# Fitting a Nanobody to a HicB-like Antitoxin

The target is a HicB-like antitoxin of toxin-antitoxin system domain-containing protein from Bacteria. Antitoxins of this kind hold a partner toxin in check.

Target sequence: MKTFRYPIVIEKAKYNYAAYCPDFPGCVATAKTIEEVQQQLTEALISHLENLKASNQPIPATKSQLGYIDIQIEIPAS

The binder is a nanobody, a single antibody domain that reaches its target mainly through three loops, CDR1 to CDR3. Residues are numbered straight along each chain, not by an antibody scheme.

Starting binder sequence: QVQLVESGGGSVQAGGSLRLSCAASGRTIDDFIFAWFRQAPGKERENVAVIFAGGDRTYYAESVKGRFTISRDNAKNTVYLQMNSLKPEDTAVYYCAAKDYDSSGRLNANSADYWGQGTQVTVSS

The two are predicted to dock like this:
């Protein structure tokens, strides 16, 4: 068993959460909780990676890295 | 129940342009994620582009970046794929797929809440 690590993005939407993986933009999940959306995206990625294996294609290493920056700007009073 | 119908496919010379449409019926598309996938003969279906419900977030496969643009028109209940600078490698059946934001689930080359029947795009050299 080999573990592959990919960064993901989870967004709060109007009704749900959506999650996607920058390395595989065609894999998306939605769910009512963060835990659930991570599980759904994991299953989508597993399915995608299994298709790559079945086609004798290598499983790519991530080309993505998540980062955080602090931005300081003035916000006018409403 | 949602139905998706693709149109706009056809034959074009390399360097040309086509615009695909994916018309949805049954429900408004405001809260759907859409994607275009394509499948060339003997190859697996691959993602081409994704557009999220707000329309402000889009993603493209590396092979089509700068050439293809996905867009949506919620008033017409339709998603578009503008394909410019077409290459013979773009020859494939193009499918639109949708994921309902309000249900749990996933969207990838094998899974979506709804699929269209596909439209053929042929690019000759």

In the starting model, CDR3 does most of the work. The backbones of binder G105 and L107 hydrogen-bond with the backbones of target T30 and V28, on a strand. Beside them, binder R106 rests on target A29 and A44 and pairs its positive charge with target E43. Binder Y101 reaches target A13, A18 and T30. From CDR2, binder R57 forms a salt bridge with target E11, while binder Y59 covers target Y20 and P25. Framework residues E44 and N47 add contacts at the edge.

Structures and outcomes alike are computed, not measured: the effect of each change is inferred from how a structure prediction model rates the interface. Each candidate below starts from the reference, meaning the best design so far, and replaces it only if it is predicted to do better.

## G54D/R106Y

Does G54D/R106Y, one substitution in CDR2 and one in CDR3, reduce the binder's affinity for the target?

No, predicted affinity increases, and by a large margin, so this candidate becomes the reference. Binder R106 had a salt bridge with target E43 and a hydrogen bond to Q40. Y106 gives up both but still packs on target A29, E43 and A44. A likely reason is that a neutral aromatic ring suits this largely nonpolar patch better than a charged chain. Position 54 touches nothing steadily before or after, though its share cannot be separated out.

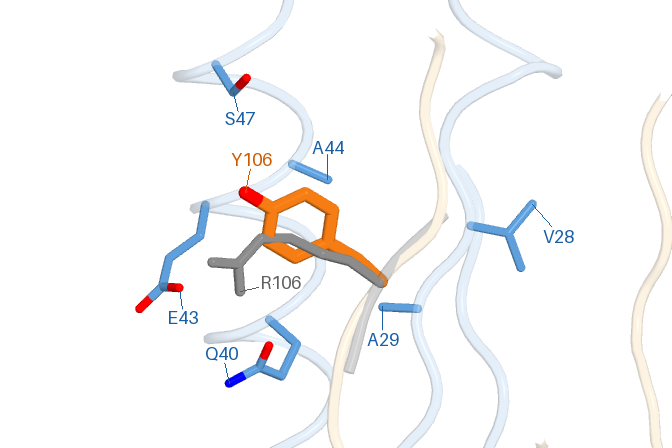
Binder R106Y near target A29, Q40, E43 and A44, with the old side chain in gray, the new one in orange and the target's residues in blue. Here and below, any dashes link polar atoms that lie close in one sampled model; only those that persist from model to model count as bonds in the text.

## Y106H/L107V

Gain, loss or no change from Y106H/L107V, two neighbors in CDR3?

A predicted loss, of plain size; the reference stays. Binder H106 keeps the packing on target A29, E43 and A44 and adds hydrogen bonds to Q40. V107 keeps the backbone pairing with target V28 and still packs there. The contacts therefore don't explain the drop, although histidine is a smaller, more polar ring than tyrosine and may fill the patch less well.

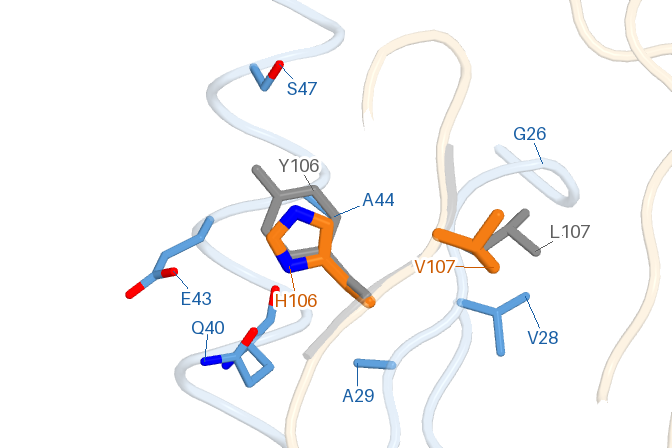
Binder Y106H and L107V beside target V28, A29, Q40, E43 and A44.

## I33T/S104T/G105N

Following I33T/S104T/G105N, how does the binder compare with the reference in its binding to the target?

It is predicted to bind far worse, and the reference is kept. Before the change, binder I33 in CDR1 sits lightly against target V28 and T30, S104 packs on A31 and hydrogen-bonds to E36, and G105 pairs backbone to backbone with T30. Afterward the model cannot place the binder reliably, so there are no new contacts to interpret. Three substitutions came together, and the blame cannot be divided among them.

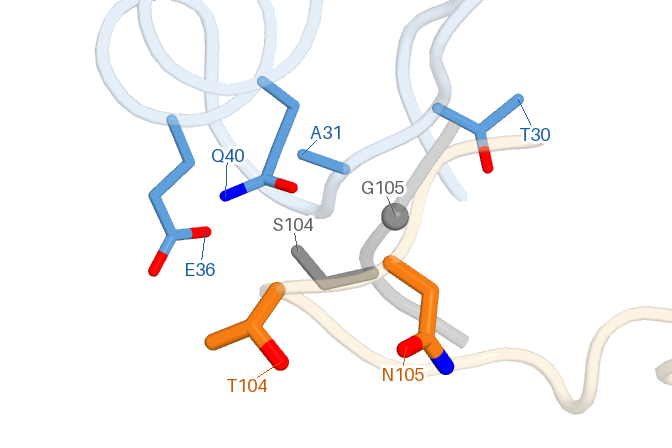
Binder S104T and G105N near target T30, A31, E36 and Q40.

## S103N/G105I

Does S103N/G105I, both in CDR3, disrupt the binder's association with the target?

Yes, the predicted association is badly disrupted, and the reference stands. In the reference, the backbones of binder S103 and G105 both hydrogen-bond to target T30. With N103 and I105 the placement is again unreliable. One inference is that the bulk of isoleucine is hard to fit where glycine has no side chain at all, but S103N may contribute too.

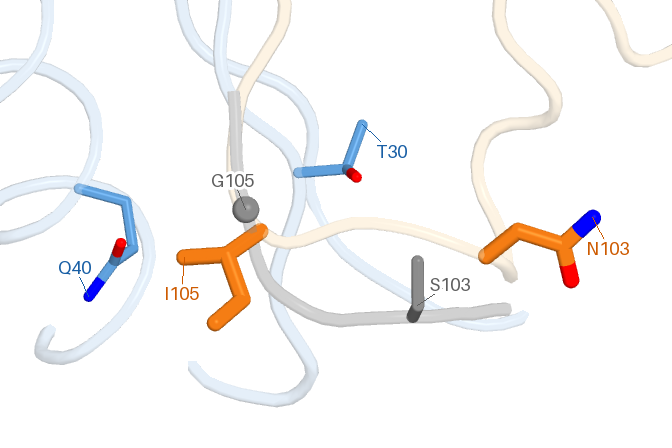
Binder S103N and G105I near target T30 and Q40.

## Y59W/D100E/Y101H

Does Y59W/D100E/Y101H, one substitution in CDR2 and two in CDR3, reduce the binder's affinity for the target?

Yes, predicted affinity falls sharply; the reference remains. Binder W59 keeps target P25 and gains G26, but loses Y20 altogether. E100 sits as lightly against target T30 as D100 did. H101 gains hydrogen bonds to target N16 and T30 while losing the packing on A13 and A18. The lost nonpolar contacts may matter more than the added polar ones, though the three changes can't be told apart.

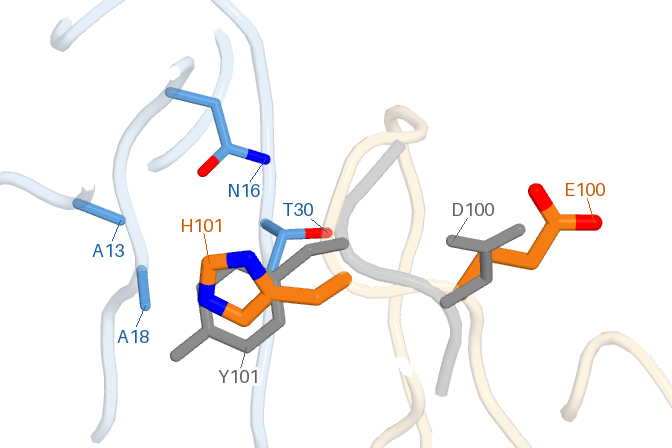
Binder D100E and Y101H near target A13, N16, A18 and T30.

## R57K/S104N/N110Y

Gain, loss or no change from R57K/S104N/N110Y, which touches CDR2 once and CDR3 twice?

No real change is predicted, and the reference is retained. Binder K57 holds the salt bridge with target E11, as expected from a side chain of the same charge. N104 still packs on target A31 and hydrogen-bonds to E36, adding a bond to the backbone of K32. Y110 packs on target N51, which N110 only grazes. The extra contacts bring no visible benefit.

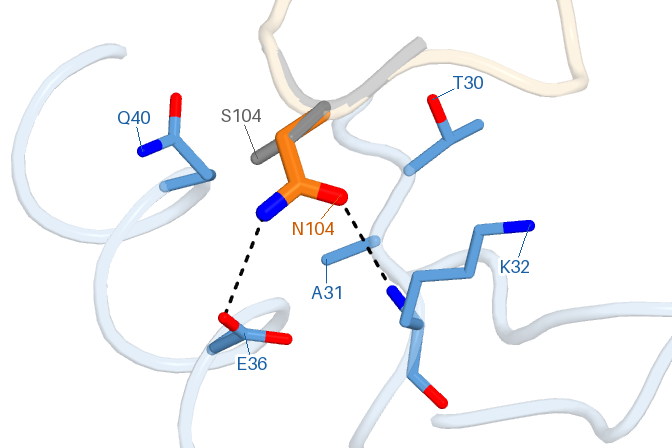
Binder S104N near target T30, A31, K32, E36 and Q40.

## D102Y/G105T/N108V

Following D102Y/G105T/N108V, all in CDR3, how does the binder compare with the reference in its binding to the target?

It is predicted to bind worse, so the reference holds. Binder Y102 now packs on target Y15 and N16, and T105 keeps its backbone pairing with T30. V108 packs on target C27 and A44, but its nonpolar side chain can't replace N108's hydrogen bond to the backbone of A44. Elsewhere, binder Y59 loses its contacts with target Y20 and E44 loses its bond to S55. Those losses may account for the drop, but no single substitution can be held responsible.

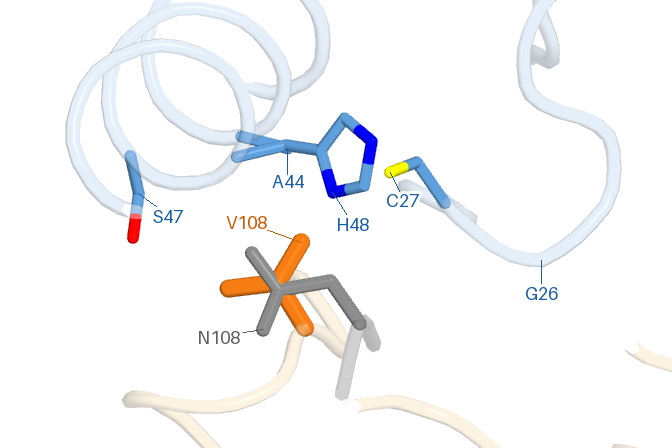
Binder N108V near target G26, C27, A44, S47 and H48.

## D30S/Y59F/S104T

Does D30S/Y59F/S104T, with one substitution in each CDR, disrupt the binder's association with the target?

No, the predicted association is promoted, and this candidate becomes the new reference. Binder F59 gives up a hydrogen bond to target Y20 but still packs on Y20 and P25. T104 gives up the bond to target E36, keeps A31 and adds packing on Q40. Position 30 makes no steady contact in either form. The gain may come from slightly less polar side chains at 59 and 104, but it belongs to the set as a whole.

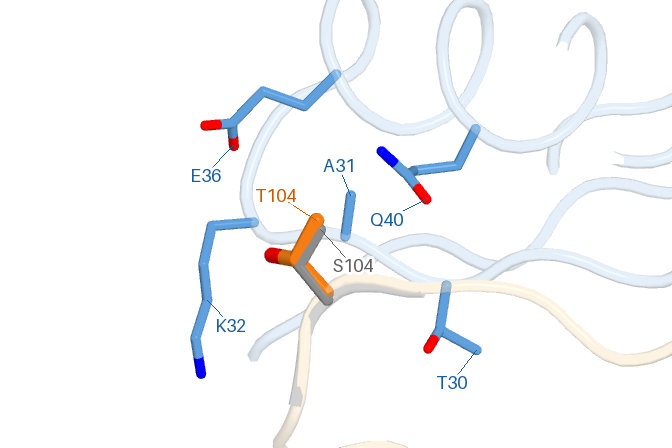
Binder S104T near target T30, A31, K32, E36 and Q40.

## Y101S/T104P/Y106K

Does Y101S/T104P/Y106K, all in CDR3, reduce the binder's affinity for the target?

Yes, predicted affinity drops heavily, and the reference is unchanged. Binder S101 keeps only its backbone bond to target N16, and P104 merely grazes A31. K106 gains a salt bridge with target E43 and a hydrogen bond to Q40, but no longer packs on A29. That charge pairing evidently doesn't make up for what the three substitutions remove together.

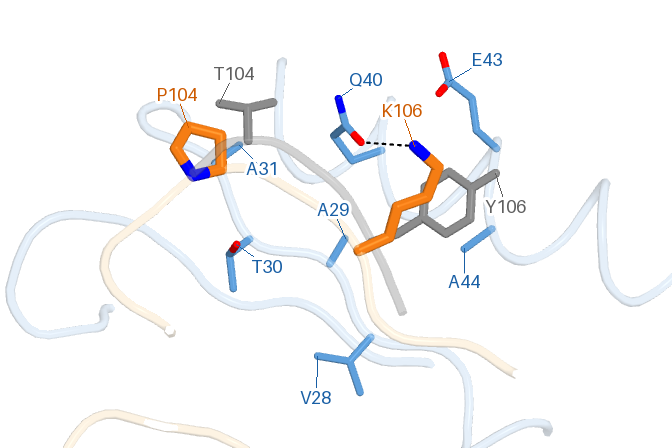
Binder T104P and Y106K near target A29, A31, Q40, E43 and A44.

## Y101F/Y106R

Gain, loss or no change from Y101F/Y106R, both in CDR3?

A large predicted loss; the reference stays in place. Binder F101 keeps every contact that Y101 made with target A13, N16, A18 and T30. R106 restores the salt bridge with target E43 and the bond to Q40 while still packing on A29 and A44. With F101 so little altered, suspicion leans toward the charged side chain at 106, but the pair was not tested separately.

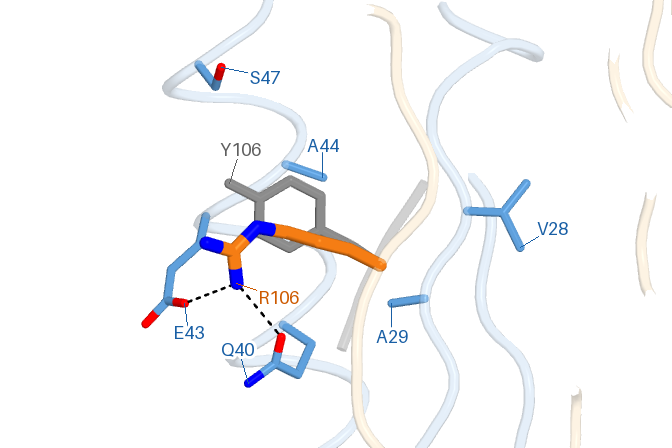
Binder Y106R near target A29, Q40, E43 and A44.

## F52W/T104F/N110S

Following F52W/T104F/N110S, one substitution in CDR2 and two in CDR3, how does the binder compare with the reference in its binding to the target?

It is predicted to bind comparably, so the reference is kept. Binder W52 packs on target Y20 and V28 and extends to A18. F104 holds A31 and Q40 and adds E36, while S110 gains a hydrogen bond to N51. Against this, binder R57 loses its bond to target Y20 and Y101 its packing on T30, which may offset the new contacts.

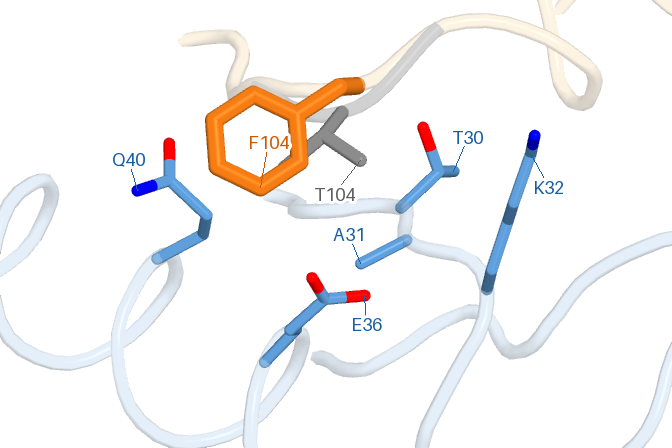
Binder T104F near target T30, A31, K32, E36 and Q40.

## D54F/F59L/N108V

Does D54F/F59L/N108V, two substitutions in CDR2 and one in CDR3, disrupt the binder's association with the target?

No, the predicted association is essentially unaffected, and the reference remains. Binder F54 finds target A13, where D54 touched nothing steadily. L59 packs on target Y20 and P25 just as F59 did, so a nonpolar side chain without a ring seems acceptable here. V108 loses its hydrogen bonds to target A44 and S47 but packs on C27 and A44.

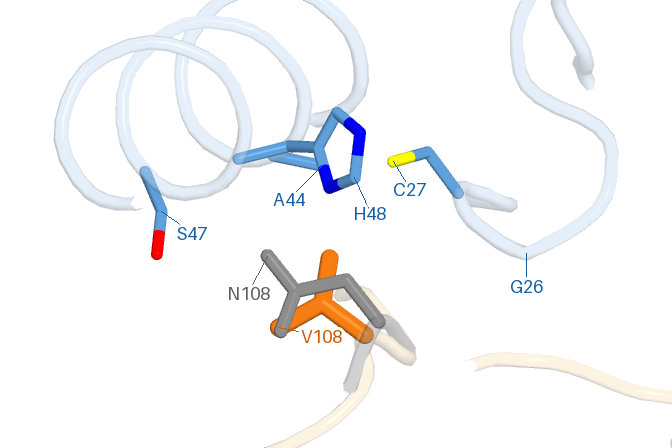
Binder N108V near target C27, A44, S47 and H48.

## Y101H/G105T

Does Y101H/G105T, both in CDR3, reduce the binder's affinity for the target?

Yes, predicted affinity decreases greatly; the reference stands. Binder H101 only brushes target N16 and T30, and T105 loses the backbone pairing with T30. Contacts from binder F52 and K99 fade as well. Added bulk at 105 is a plausible cause, but H101 changes at the same time.

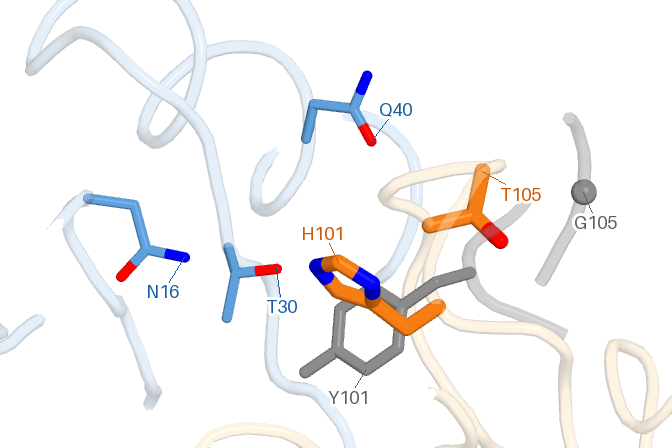
Binder Y101H and G105T near target N16, T30 and Q40, with the old binder laid onto the new pose.

## G105L/Y106K/L107P

Gain, loss or no change from G105L/Y106K/L107P, three consecutive residues in CDR3?

A large predicted loss, and the reference is kept. The whole binder shifts on the target. L105 and K106 end up without steady contacts, and the backbone of P107 pairs with target T30 instead of V28. Proline's rigidity may unsettle this stretch, though all three substitutions fall within it.

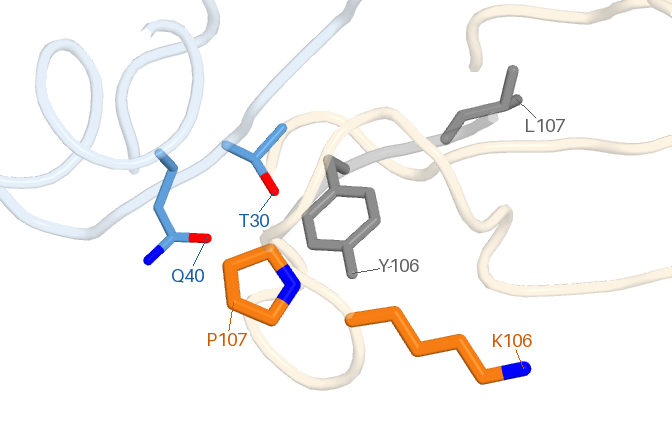
Binder Y106K and L107P near target T30 and Q40, with the old binder laid onto the new pose.

## Y101G/D102L/S111H

Following Y101G/D102L/S111H, all in CDR3, how does the binder compare with the reference in its binding to the target?

It is predicted to bind better, and it takes over as the reference. Binder G101 drops all of the tyrosine's packing on target A13, A18 and T30, yet its backbone bonds to both N16 and T30. L102 packs on target Y15, where D102 had only slight contact with N16 and K32. Position 111 touches nothing steadily. Nonpolar L102 meeting an aromatic residue may help, but the credit is shared.

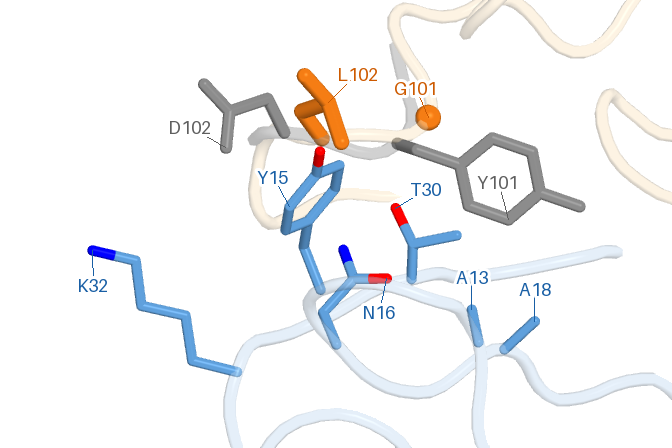
Binder Y101G and D102L near target A13, Y15, N16, A18 and T30.

## F59V/L102Q/L107F

Does F59V/L102Q/L107F, one substitution in CDR2 and two in CDR3, disrupt the binder's association with the target?

Yes, the predicted association is weakened, so the reference holds. Binder V59 keeps target P25 but, being smaller, no longer reaches Y20. Q102 still packs on target Y15. F107 keeps its pairing with V28 and adds G26. The lost contact with Y20 is the clearest deficit, but not a proven cause.

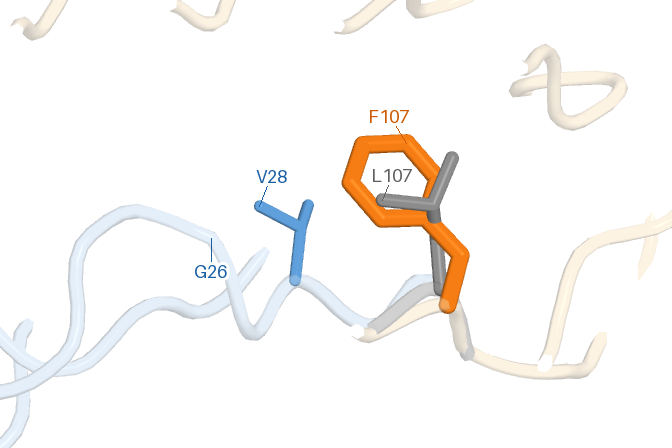
Binder L107F near target G26 and V28.

## L102G/S103A/Y106E

Does L102G/S103A/Y106E, all in CDR3, reduce the binder's affinity for the target?

Yes, predicted affinity falls by a wide margin, and the reference is unchanged. Binder G102 loses the packing on target Y15, while A103 keeps its backbone bond to T30. E106 still packs on target A29 and A44 but brings a negative charge close to E43, which is also negative. Repulsion there is a reasonable suspect, alongside the missing leucine.

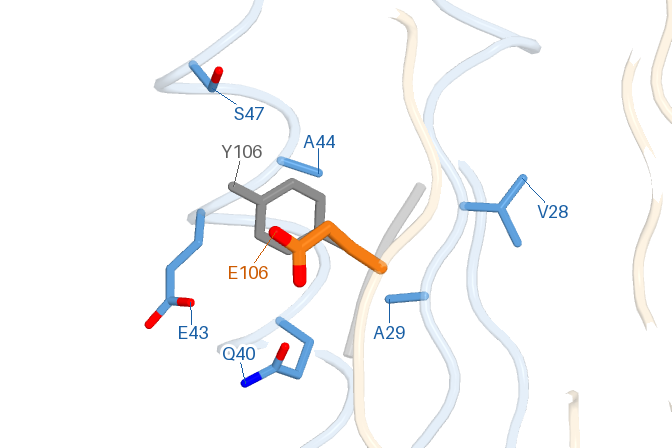
Binder Y106E near target A29, Q40, E43 and A44.

## R57K/N110S

Gain, loss or no change from R57K/N110S, one substitution in CDR2 and one in CDR3?

No meaningful change is predicted, and the reference stays. Binder K57 keeps the salt bridge with target E11 and packs on Y20 in place of arginine's hydrogen bond. S110 bonds to target S47 and N51, which N110 scarcely met. Keeping the positive charge at 57 may be enough.

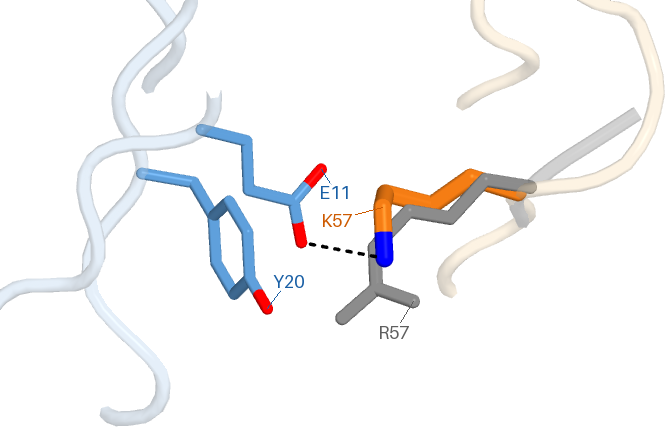
Binder R57K near target E11 and Y20.

## The design that remains

The overall best is the reference set by Y101G/D102L/S111H. It also carries D30S, G54D, Y59F, S104T and R106Y, and is predicted to bind far better than the starting design.

Final binder sequence: QVQLVESGGGSVQAGGSLRLSCAASGRTISDFIFAWFRQAPGKERENVAVIFADGDRTFYAESVKGRFTISRDNAKNTVYLQMNSLKPEDTAVYYCAAKDGLSTGYLNANHADYWGQGTQVTVSS

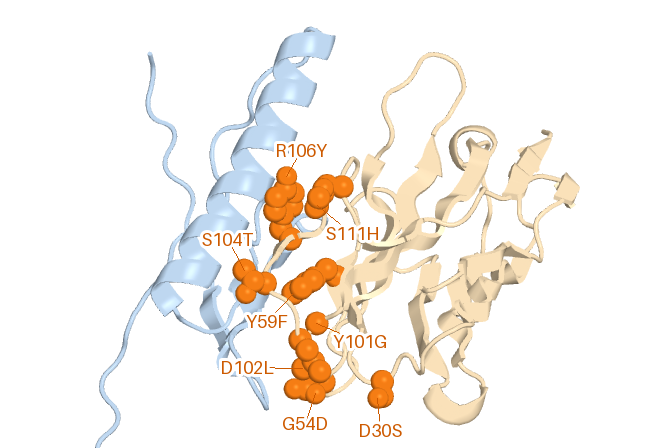
The whole final complex, with the target in pale blue, the binder in pale orange and the side chains that differ from the start as orange spheres.

## What this target wants from a binder

The predictions favor a CDR3 whose backbone pairs with target T30 and V28. Binder position 105 appears to want glycine: asparagine, isoleucine, threonine and leucine all appear in candidates that fare worse, though always with other substitutions. Leucine at 107 is likewise never bettered by valine, phenylalanine or proline.

At 106, over target A29, E43 and A44, the predictions favor tyrosine. Arginine and lysine can pair with E43, yet the candidates carrying them rank far lower, as does the one with glutamate. A salt bridge on the model is no guarantee of a better design.

At 59, the better candidates keep a nonpolar side chain that reaches both target Y20 and P25, as phenylalanine and leucine do; those with tryptophan or valine lose Y20 and fare worse. At 57, a positive charge facing target E11 seems to be what counts, since lysine and arginine look interchangeable.

Leucine at 102, against target Y15, is part of the best design, and glycine at 101 shows that a large side chain there is not essential. Position 104 accepts threonine, asparagine or phenylalanine in some settings, but proline appears only in a poor candidate. Position 110 tolerates change without evident benefit. Since no substitution was tried alone, these are leanings to test, not rules.